Design review: a minibinder against a Pseudomonas DUF4376 domain-containing protein

Target sequence: MTNSPIKVSYAELELAYGMVSAGQGDVQCFIDPLNGAIYCVDPYGDCSDELPEDFDADACLAIPGKYDFDLGKQLVFDFVLAKQLDYEHVEDMFRRKGAYSHYKAWLLDIGELDDWYAYEAQRTRAELAQWCAENGLTLID

Starting binder, 70 residues: QSALAKIAENFSSKLRRFFLILYNKLTRSKKLKRKADEVIEKNAESPGADAIQIIKQLLDILELDEDEEQ

Predicted complex (target, then binder):
């Protein structure tokens, strides 16, 4: 018995992940495990456009966001430790509003911002690749 | 036709759905709408604008706004 692997575009999966990660959990995205199709739903808008008439979220895989993988605040501290940067300074930032904006401005000042984006991208791809493997999905570029 | 329509014409149907969901969310606030419209207008003037990059720029707007509200 040979089933064709269910292929998912990484570019599309990454965008869905970003949508789930941003809107305070308002947007939910799903993959149909039978064909790899991605659908996103916004309960406050027109997101139901382009959904199949027989769409059943319970029959689909819910696409995770960054908080499902601890890639929010925890990722910041992972990076700070890995680069041996000033951990206490970052802790102080995350006690206030606008922490990510201050963090990124500081990283720019010390020349670490590009490394942060590369680190974030690498960790995101690793988690999404593992999630796909666990769910029988094959990432393609 | 409007800048929004020009950009959406070049998107695949799937990327168009992502874009429209994001744009609808951004237009719930005058501040966010202004930022989103700036991105759209800038990219409508650049033939061959990359749909994925446009959507990522819109996601950045939402991400930074969430940070300021926390």
């Amino acid at each position: 018995m040979t089933n064709s692997p269910i292929k998912v575009s990484y570019a599309e999966l990454e965008l869905a992940y970003g949508m789930v990660s941003a809107g305070q959990g308002d947007v939910q995205c799903f993959i149909d495990p039978l064909n790899g199709a991605i659908y996103c739903v916004d309960p406050y808008g027109d997101c139901s456009d382009e959904l199949p008439e027989d769409f059943d979220a319970d029959a689909c895989l819910a696409i995770p966001g960054k908080y499902d993988f601890d890639l929010g605040k925890q990722l910041v501290f992972d990076f700070v430790l890995a680069k041996q940067l000033d951990y206490e300074h970052v802790e102080d930032m995350f006690r206030r509003k606008g922490a990510y904006s201050h963090y990124k401005a500081w990283l720019l000042d010390i020349g670490e911002l590009d490394d942060w984006y590369a680190y974030e991208a690498q960790r995101t791809r690793a988690e999404l690749a593992q999630w796909c493997a666990e769910n029988g999905l094959t990432l393609i570029d | 036709q409007s800048a929004l329509a020009k950009i959406a014409e070049n998107f695949s149907s799937k990327l168009r759905r992502f874009f429209l969901i994001l744009y609808n969310k951004l237009t719930r606030s005058k501040k966010l709408k202004r930022k989103a419209d700036e991105v759209i207008e800038k990219n409508a003037e650049s033939p061959g604008a990359d749909a994925i990059q446009i959507i990522k720029q819109l996601l950045d707007i939402l991400e930074l706004d969430e940070d300021e509200e926390q």

The binder meets the target with helices 2 and 4. The middle of the site is a nonpolar patch formed by target L15, A16, G18, M19, A22 and C40. Acidic target residues, including E12, E14, D26 and E50, border it, while the end of binder helix 4 reaches target K66, K104 and the stretch from G98 to S101. All structures and outcomes described here are computed predictions, unverified by measurement.

1. L59->A with E63->D is predicted to make a worse binder than the start, which remains the running best. In helix 4, L59 covers target G18 and M19, whereas alanine only grazes the surface. E63 forms salt bridges with target K66 and K104, and the shorter aspartate reaches only K66. Binder R28 also loses its bridge to target D26. Either shortened side chain could account for the result.

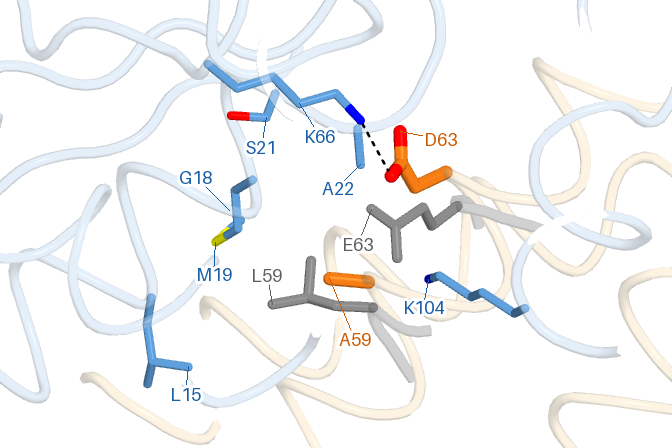
E63->D and L59->A near target G18, M19, K66 and K104, with old side chains in gray, new ones in orange and target residues in blue. These views use one predicted model apiece and draw its polar contacts as dashes; the text counts only contacts that most of the models share.

2. The predicted effect of R17->K and Q70->N on binding is neutral, and neither is kept. R17 in helix 2 rests against target E50, which the lysine hardly reaches. Binder position 70, at the end of the chain, makes only glancing contact with either amide. Elsewhere, the binder gains contacts with target C47 and G23 and loses R28's bridge to target D26, changes that may offset one another.

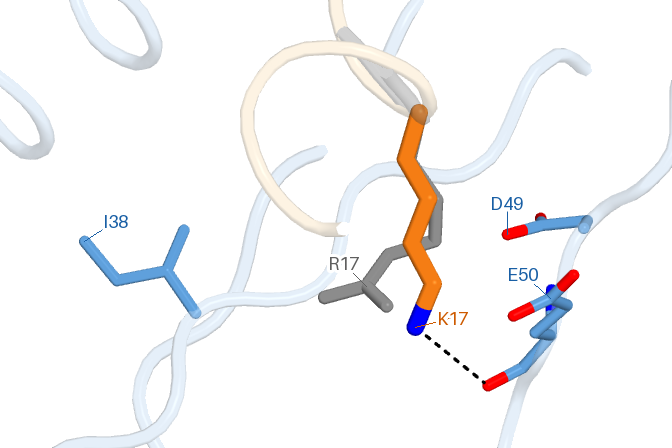
R17->K beside target I38, D49 and E50.

3. Next to the running best, the variant with L20->K and D60->M is predicted to bind better, and both mutations are carried forward. L20 in helix 2 has no stable target contact, but lysine pairs with the acidic target residues D49 and E50. In helix 4, D60 is likewise unengaged, and methionine only brushes target K104. Binder R28 gives up its bridge to target D26. The new charge pairing is a plausible source of the gain, though neither mutation is tested alone.

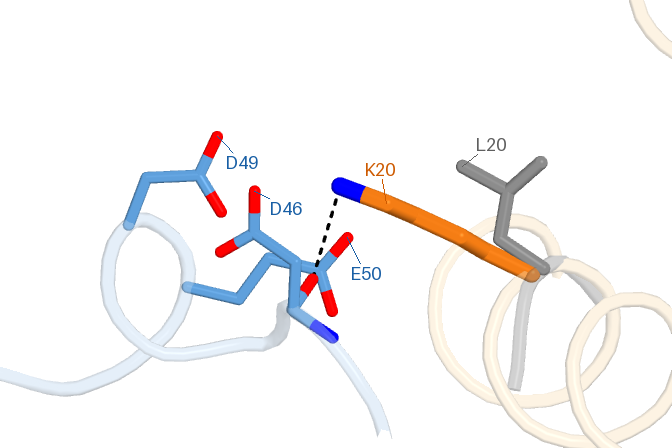
L20->K beside target D46, D49 and E50.

4. With K14->R and L62->R on the binder, predicted binding is down against the running best, and both are dropped. Arginine at 14 preserves the salt bridge to target E12. Arginine at 62 still lies against target A22, adding a hydrogen bond to its backbone and a bridge to target D26. However, binder D67 loses backbone hydrogen bonds to target G98 and Y100, and binder K25 replaces R28 as the partner of target D42. These indirect changes may outweigh the local gains.

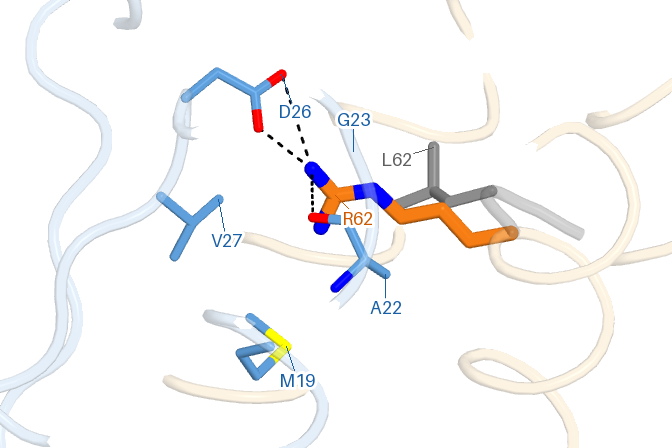
L62->R with target M19, A22, G23, D26 and V27.

5. I21->E with E63->R is predicted to make a far worse binder and is discarded. I21 sits against target M19, C40 and C47; glutamate retains only C47 and puts a negative charge near target D42. Arginine at 63 bridges to target E120 but faces K66 and K104, the target lysines that the glutamate paired with. Lost nonpolar packing and repulsion on both helices probably combine in the large drop.

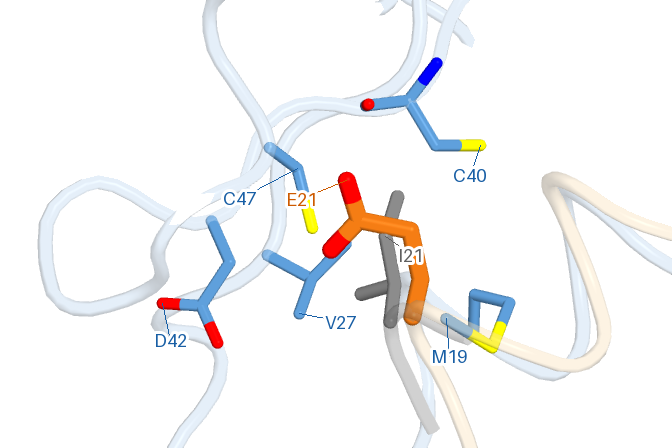
I21->E among target M19, V27, C40, D42 and C47.

6. The computed effect of R28->K and K56->E on binding is negative, so the running best stands. R28 in helix 2 bridges to target D42, lies against target Y44 and hydrogen-bonds to its backbone; lysine keeps only a faint contact with Y44. In helix 4, K56 pairs with target E14 and touches target L15, while glutamate loses both interactions and sets acid beside acid. Either mutation could be responsible.

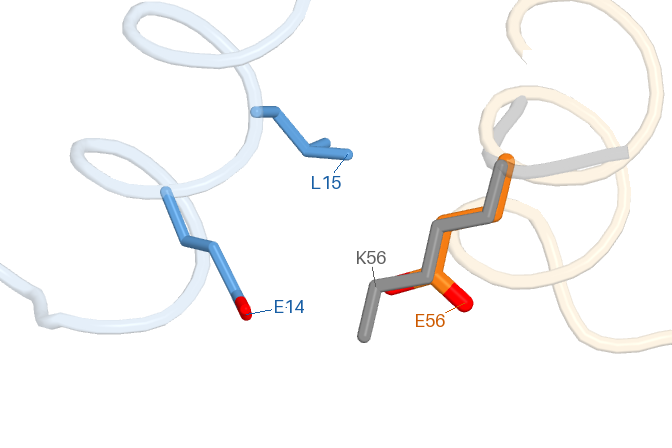
K56->E next to target E14 and L15.

7. Compared with the running best, the variant with L15->Y and R17->K is expected to bind better, and both mutations are kept. The larger tyrosine turns a marginal contact into packing against target E12 and L15. K17 leaves target E50, takes over the bridge to target E12 from binder K14, and settles against target I38 with a hydrogen bond to its backbone. The same lysine makes none of these contacts in variant 2, so its placement may depend on Y15 or on the mutations from variant 3.

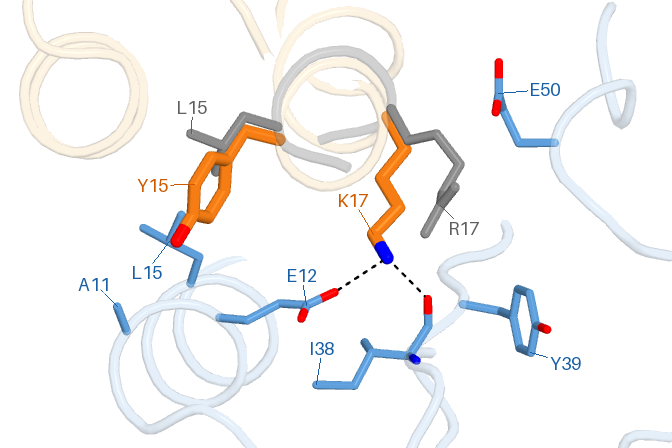
R17->K and L15->Y with target E12, L15, I38 and E50.

8. F18->Y and L22->W on the binder bring modelled binding down, and neither is retained. F18 lies at the heart of the helix 2 face, touching target E12, L15, A16, M19 and C40; tyrosine holds only M19 and C40. Tryptophan extends from target M19 to A22 and V27, but the binder shifts, and its K14, Y15 and K17 lose contacts with target E12. The centre of the interface seems to have little room for extra bulk.

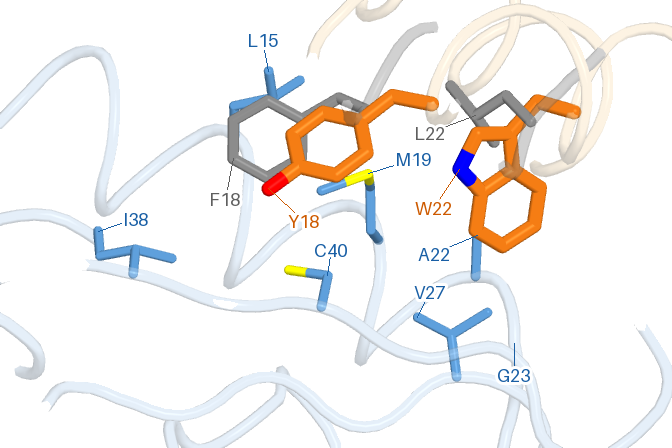
F18->Y and L22->W against target L15, M19, A22, V27 and C40.

9. K25->H with E63->Q gives a worse binder in the prediction and is set aside. K25 in helix 2 bridges to target D26 and leans on target V27, and histidine trades these for a hydrogen bond to target D42. Glutamine at 63 makes no lasting contact in place of the bridges to target K66 and K104. Each mutation removes a complementary charge, which plausibly explains the decline.

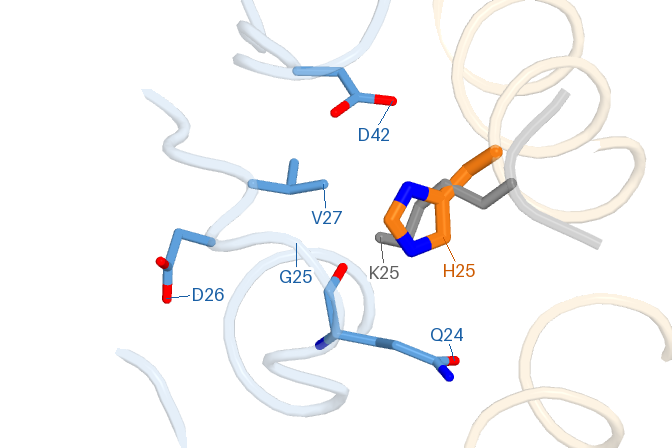
K25->H near target D26, V27 and D42.

10. The predicted effect of L22->A and K25->H on binding is negative, and the running best is unchanged. Alanine is too short to keep leucine's hold on target M19. Histidine again bonds to target D42, this time staying against target V27, but lacks the bridge to target D26. Binder Y15 also loses touch with target E12. The shared outcome with variant 9 casts suspicion on the histidine without isolating it.

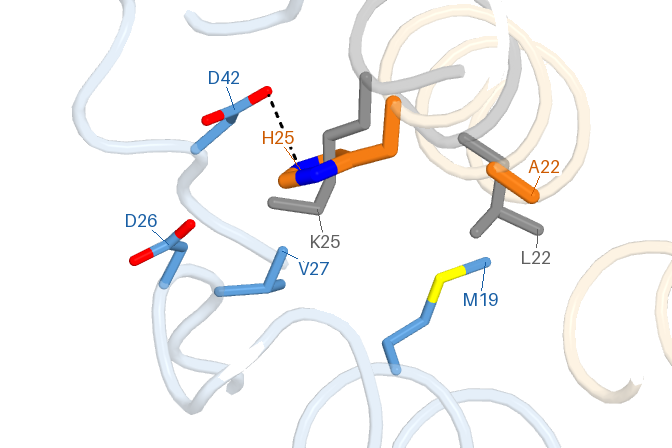
K25->H and L22->A with target M19, D26, V27 and D42.

11. Next to the running best, the variant with K56->V and L64->V is predicted to bind about equally well, and it is not adopted. Valine at 56 gives up the bridge to target E14 and most contact with target L15, while position 64 loses only a slight touch on target S101. The bridge therefore looks dispensable, suggesting that variant 6 suffers more from repulsion or from losing binder R28.

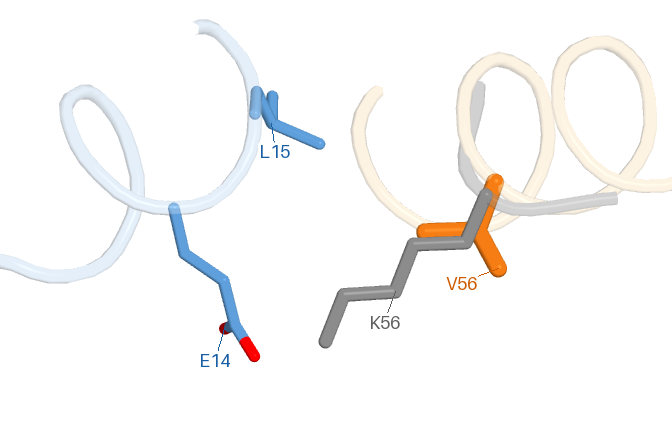
K56->V next to target E14 and L15.

12. With K17->F and L59->Y on the binder, computed binding is far down, and both are rejected. Phenylalanine leaves target E12 and I38 for Y39, C40, C47 and E50, and binder K14 resumes the bridge to target E12. Tyrosine at 59 stays on target G18 but exchanges target M19 for A22. Its ring may fit poorly where the binder helix passes over the target's glycine, although this pair alone cannot assign the loss.

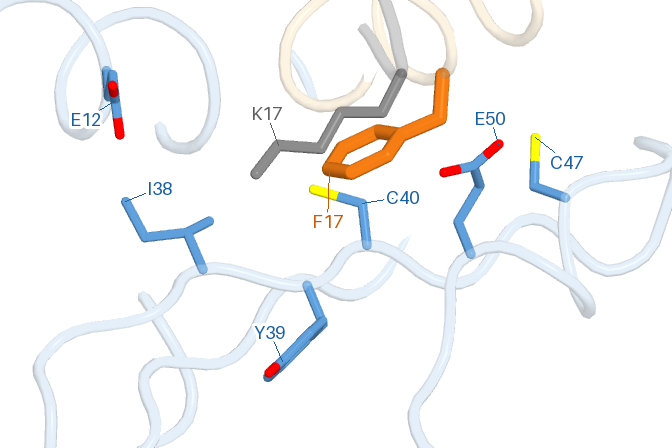
K17->F with target E12, I38, Y39, C40, C47 and E50.

13. K17->F with E66->W is predicted to be a roughly neutral change and is not carried forward. Phenylalanine again abandons target E12 and I38, here for Y39, E50 and L51, and binder K14 again picks up the bridge. Tryptophan preserves the glutamate's hydrogen bond to the backbone of target G23 and adds contact with target Q24. Unless the tryptophan masks a cost, F17 is tolerated, which points to L59->Y as the main problem in variant 12.

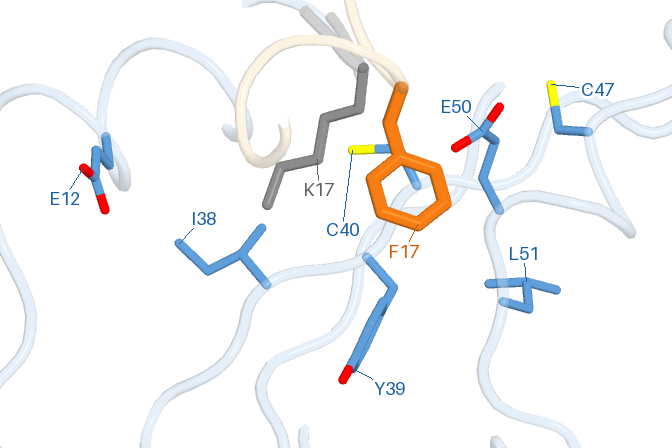
K17->F with target E12, I38, Y39, E50 and L51.

14. The modelled effect of L22->I and E68->I on binding is negative, and neither is kept. Isoleucine at 22 touches target M19 just as leucine does, and position 68 in helix 4 only skims target K97 and G98 with either side chain. The contacts do not explain this result.

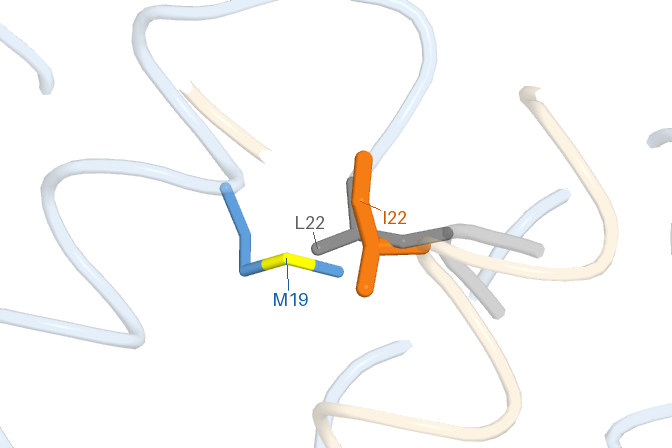
L22->I beside target M19.

15. Against the running best, the variant with I21->L and E66->P is expected to bind worse, and it is dropped. Leucine keeps target M19 and C40 and adds V27, V41 and D42. Proline loses the contact with target G23, and its binder neighbour D67 lets go of target G98 and A99. Proline lacks the amide hydrogen that a helix uses, so it may distort the end of helix 4 enough to outweigh leucine's wider packing.

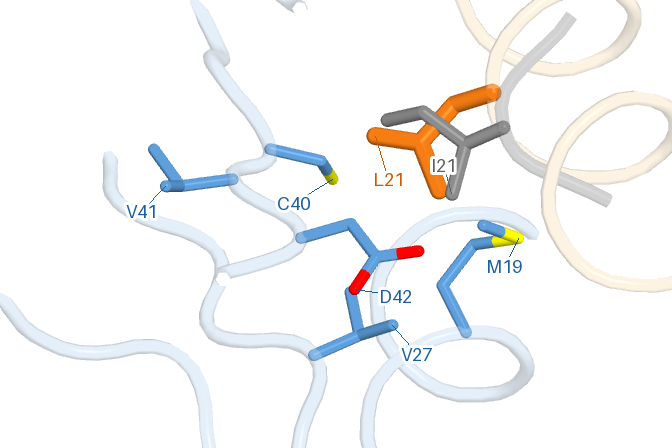
I21->L among target M19, V27, C40, V41 and D42.

16. R28->Q and L59->P on the binder send predicted binding far down, and neither is adopted. Glutamine loses the arginine's contacts with target D42 and Y44. Proline, in the middle of helix 4, keeps target G18 but not M19. Binder I52 also parts from target L15, and binder D67 loses hydrogen bonds to target A99 and S101. Losses on both sides of the proline suggest a disturbance along the helix.

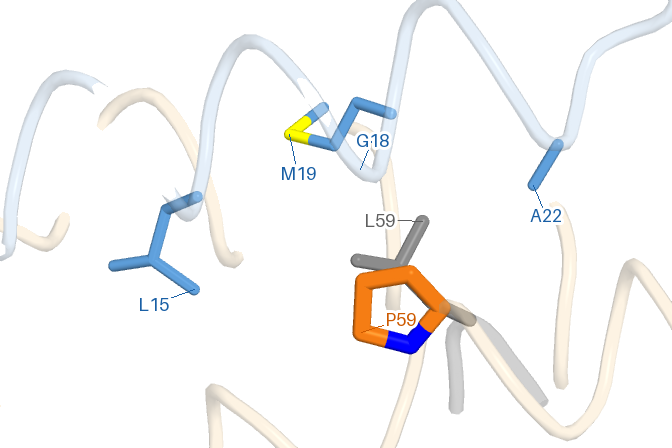
L59->P against target L15, G18, M19 and A22.

The best design overall is variant 7, which carries L15->Y, R17->K, L20->K and D60->M. It is predicted to bind far better than the start, and its interface is modelled with confidence.

Final sequence: QSALAKIAENFSSKYRKFFKILYNKLTRSKKLKRKADEVIEKNAESPGADAIQIIKQLLMILELDEDEEQ

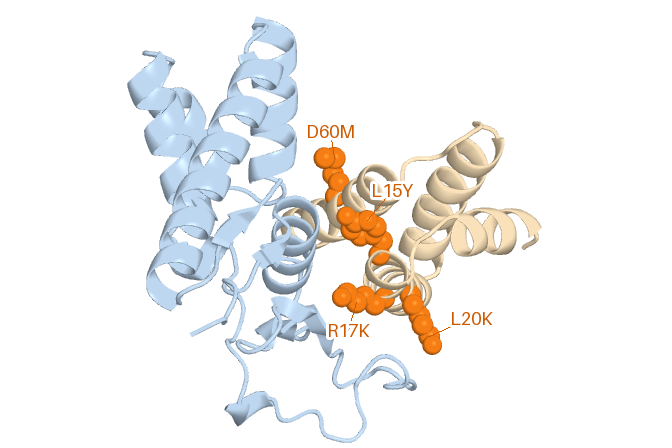
The final complex, with the target in pale blue, the binder in pale orange and the side chains that differ from the start as orange spheres.

The predictions favor a snug nonpolar face over target L15, G18, M19, A22 and C40. Binder F18, I21 and L22 supply it from helix 2, and I52, I55, L59 and L62 from helix 4, with Y15 extending it toward target E12. Leucine looks preferable at binder positions 22 and 59, where every replacement appears in a variant predicted to bind worse. Because all mutations come in pairs, preferences at single positions remain inferences.

Around that face, the predictions favor complementary charges: binder K25 for target D26, binder R28 for target D42, binder E63 for target K66 and K104, and a lysine at binder position 14 or 17 for target E12. Binder K20 arrives with a gain, though its bridges to target D49 and E50 do not persist in the final model. An aspartate at binder position 67 hydrogen-bonds along target G98 to S101 and appears worth protecting, while positions 17, 56 and 64 seem to allow some variation. The changes to avoid, by these predictions, are charge or added bulk in the nonpolar centre, shrinking its leucines, like charges facing target E14, D42, K66 or K104, and proline in helix 4.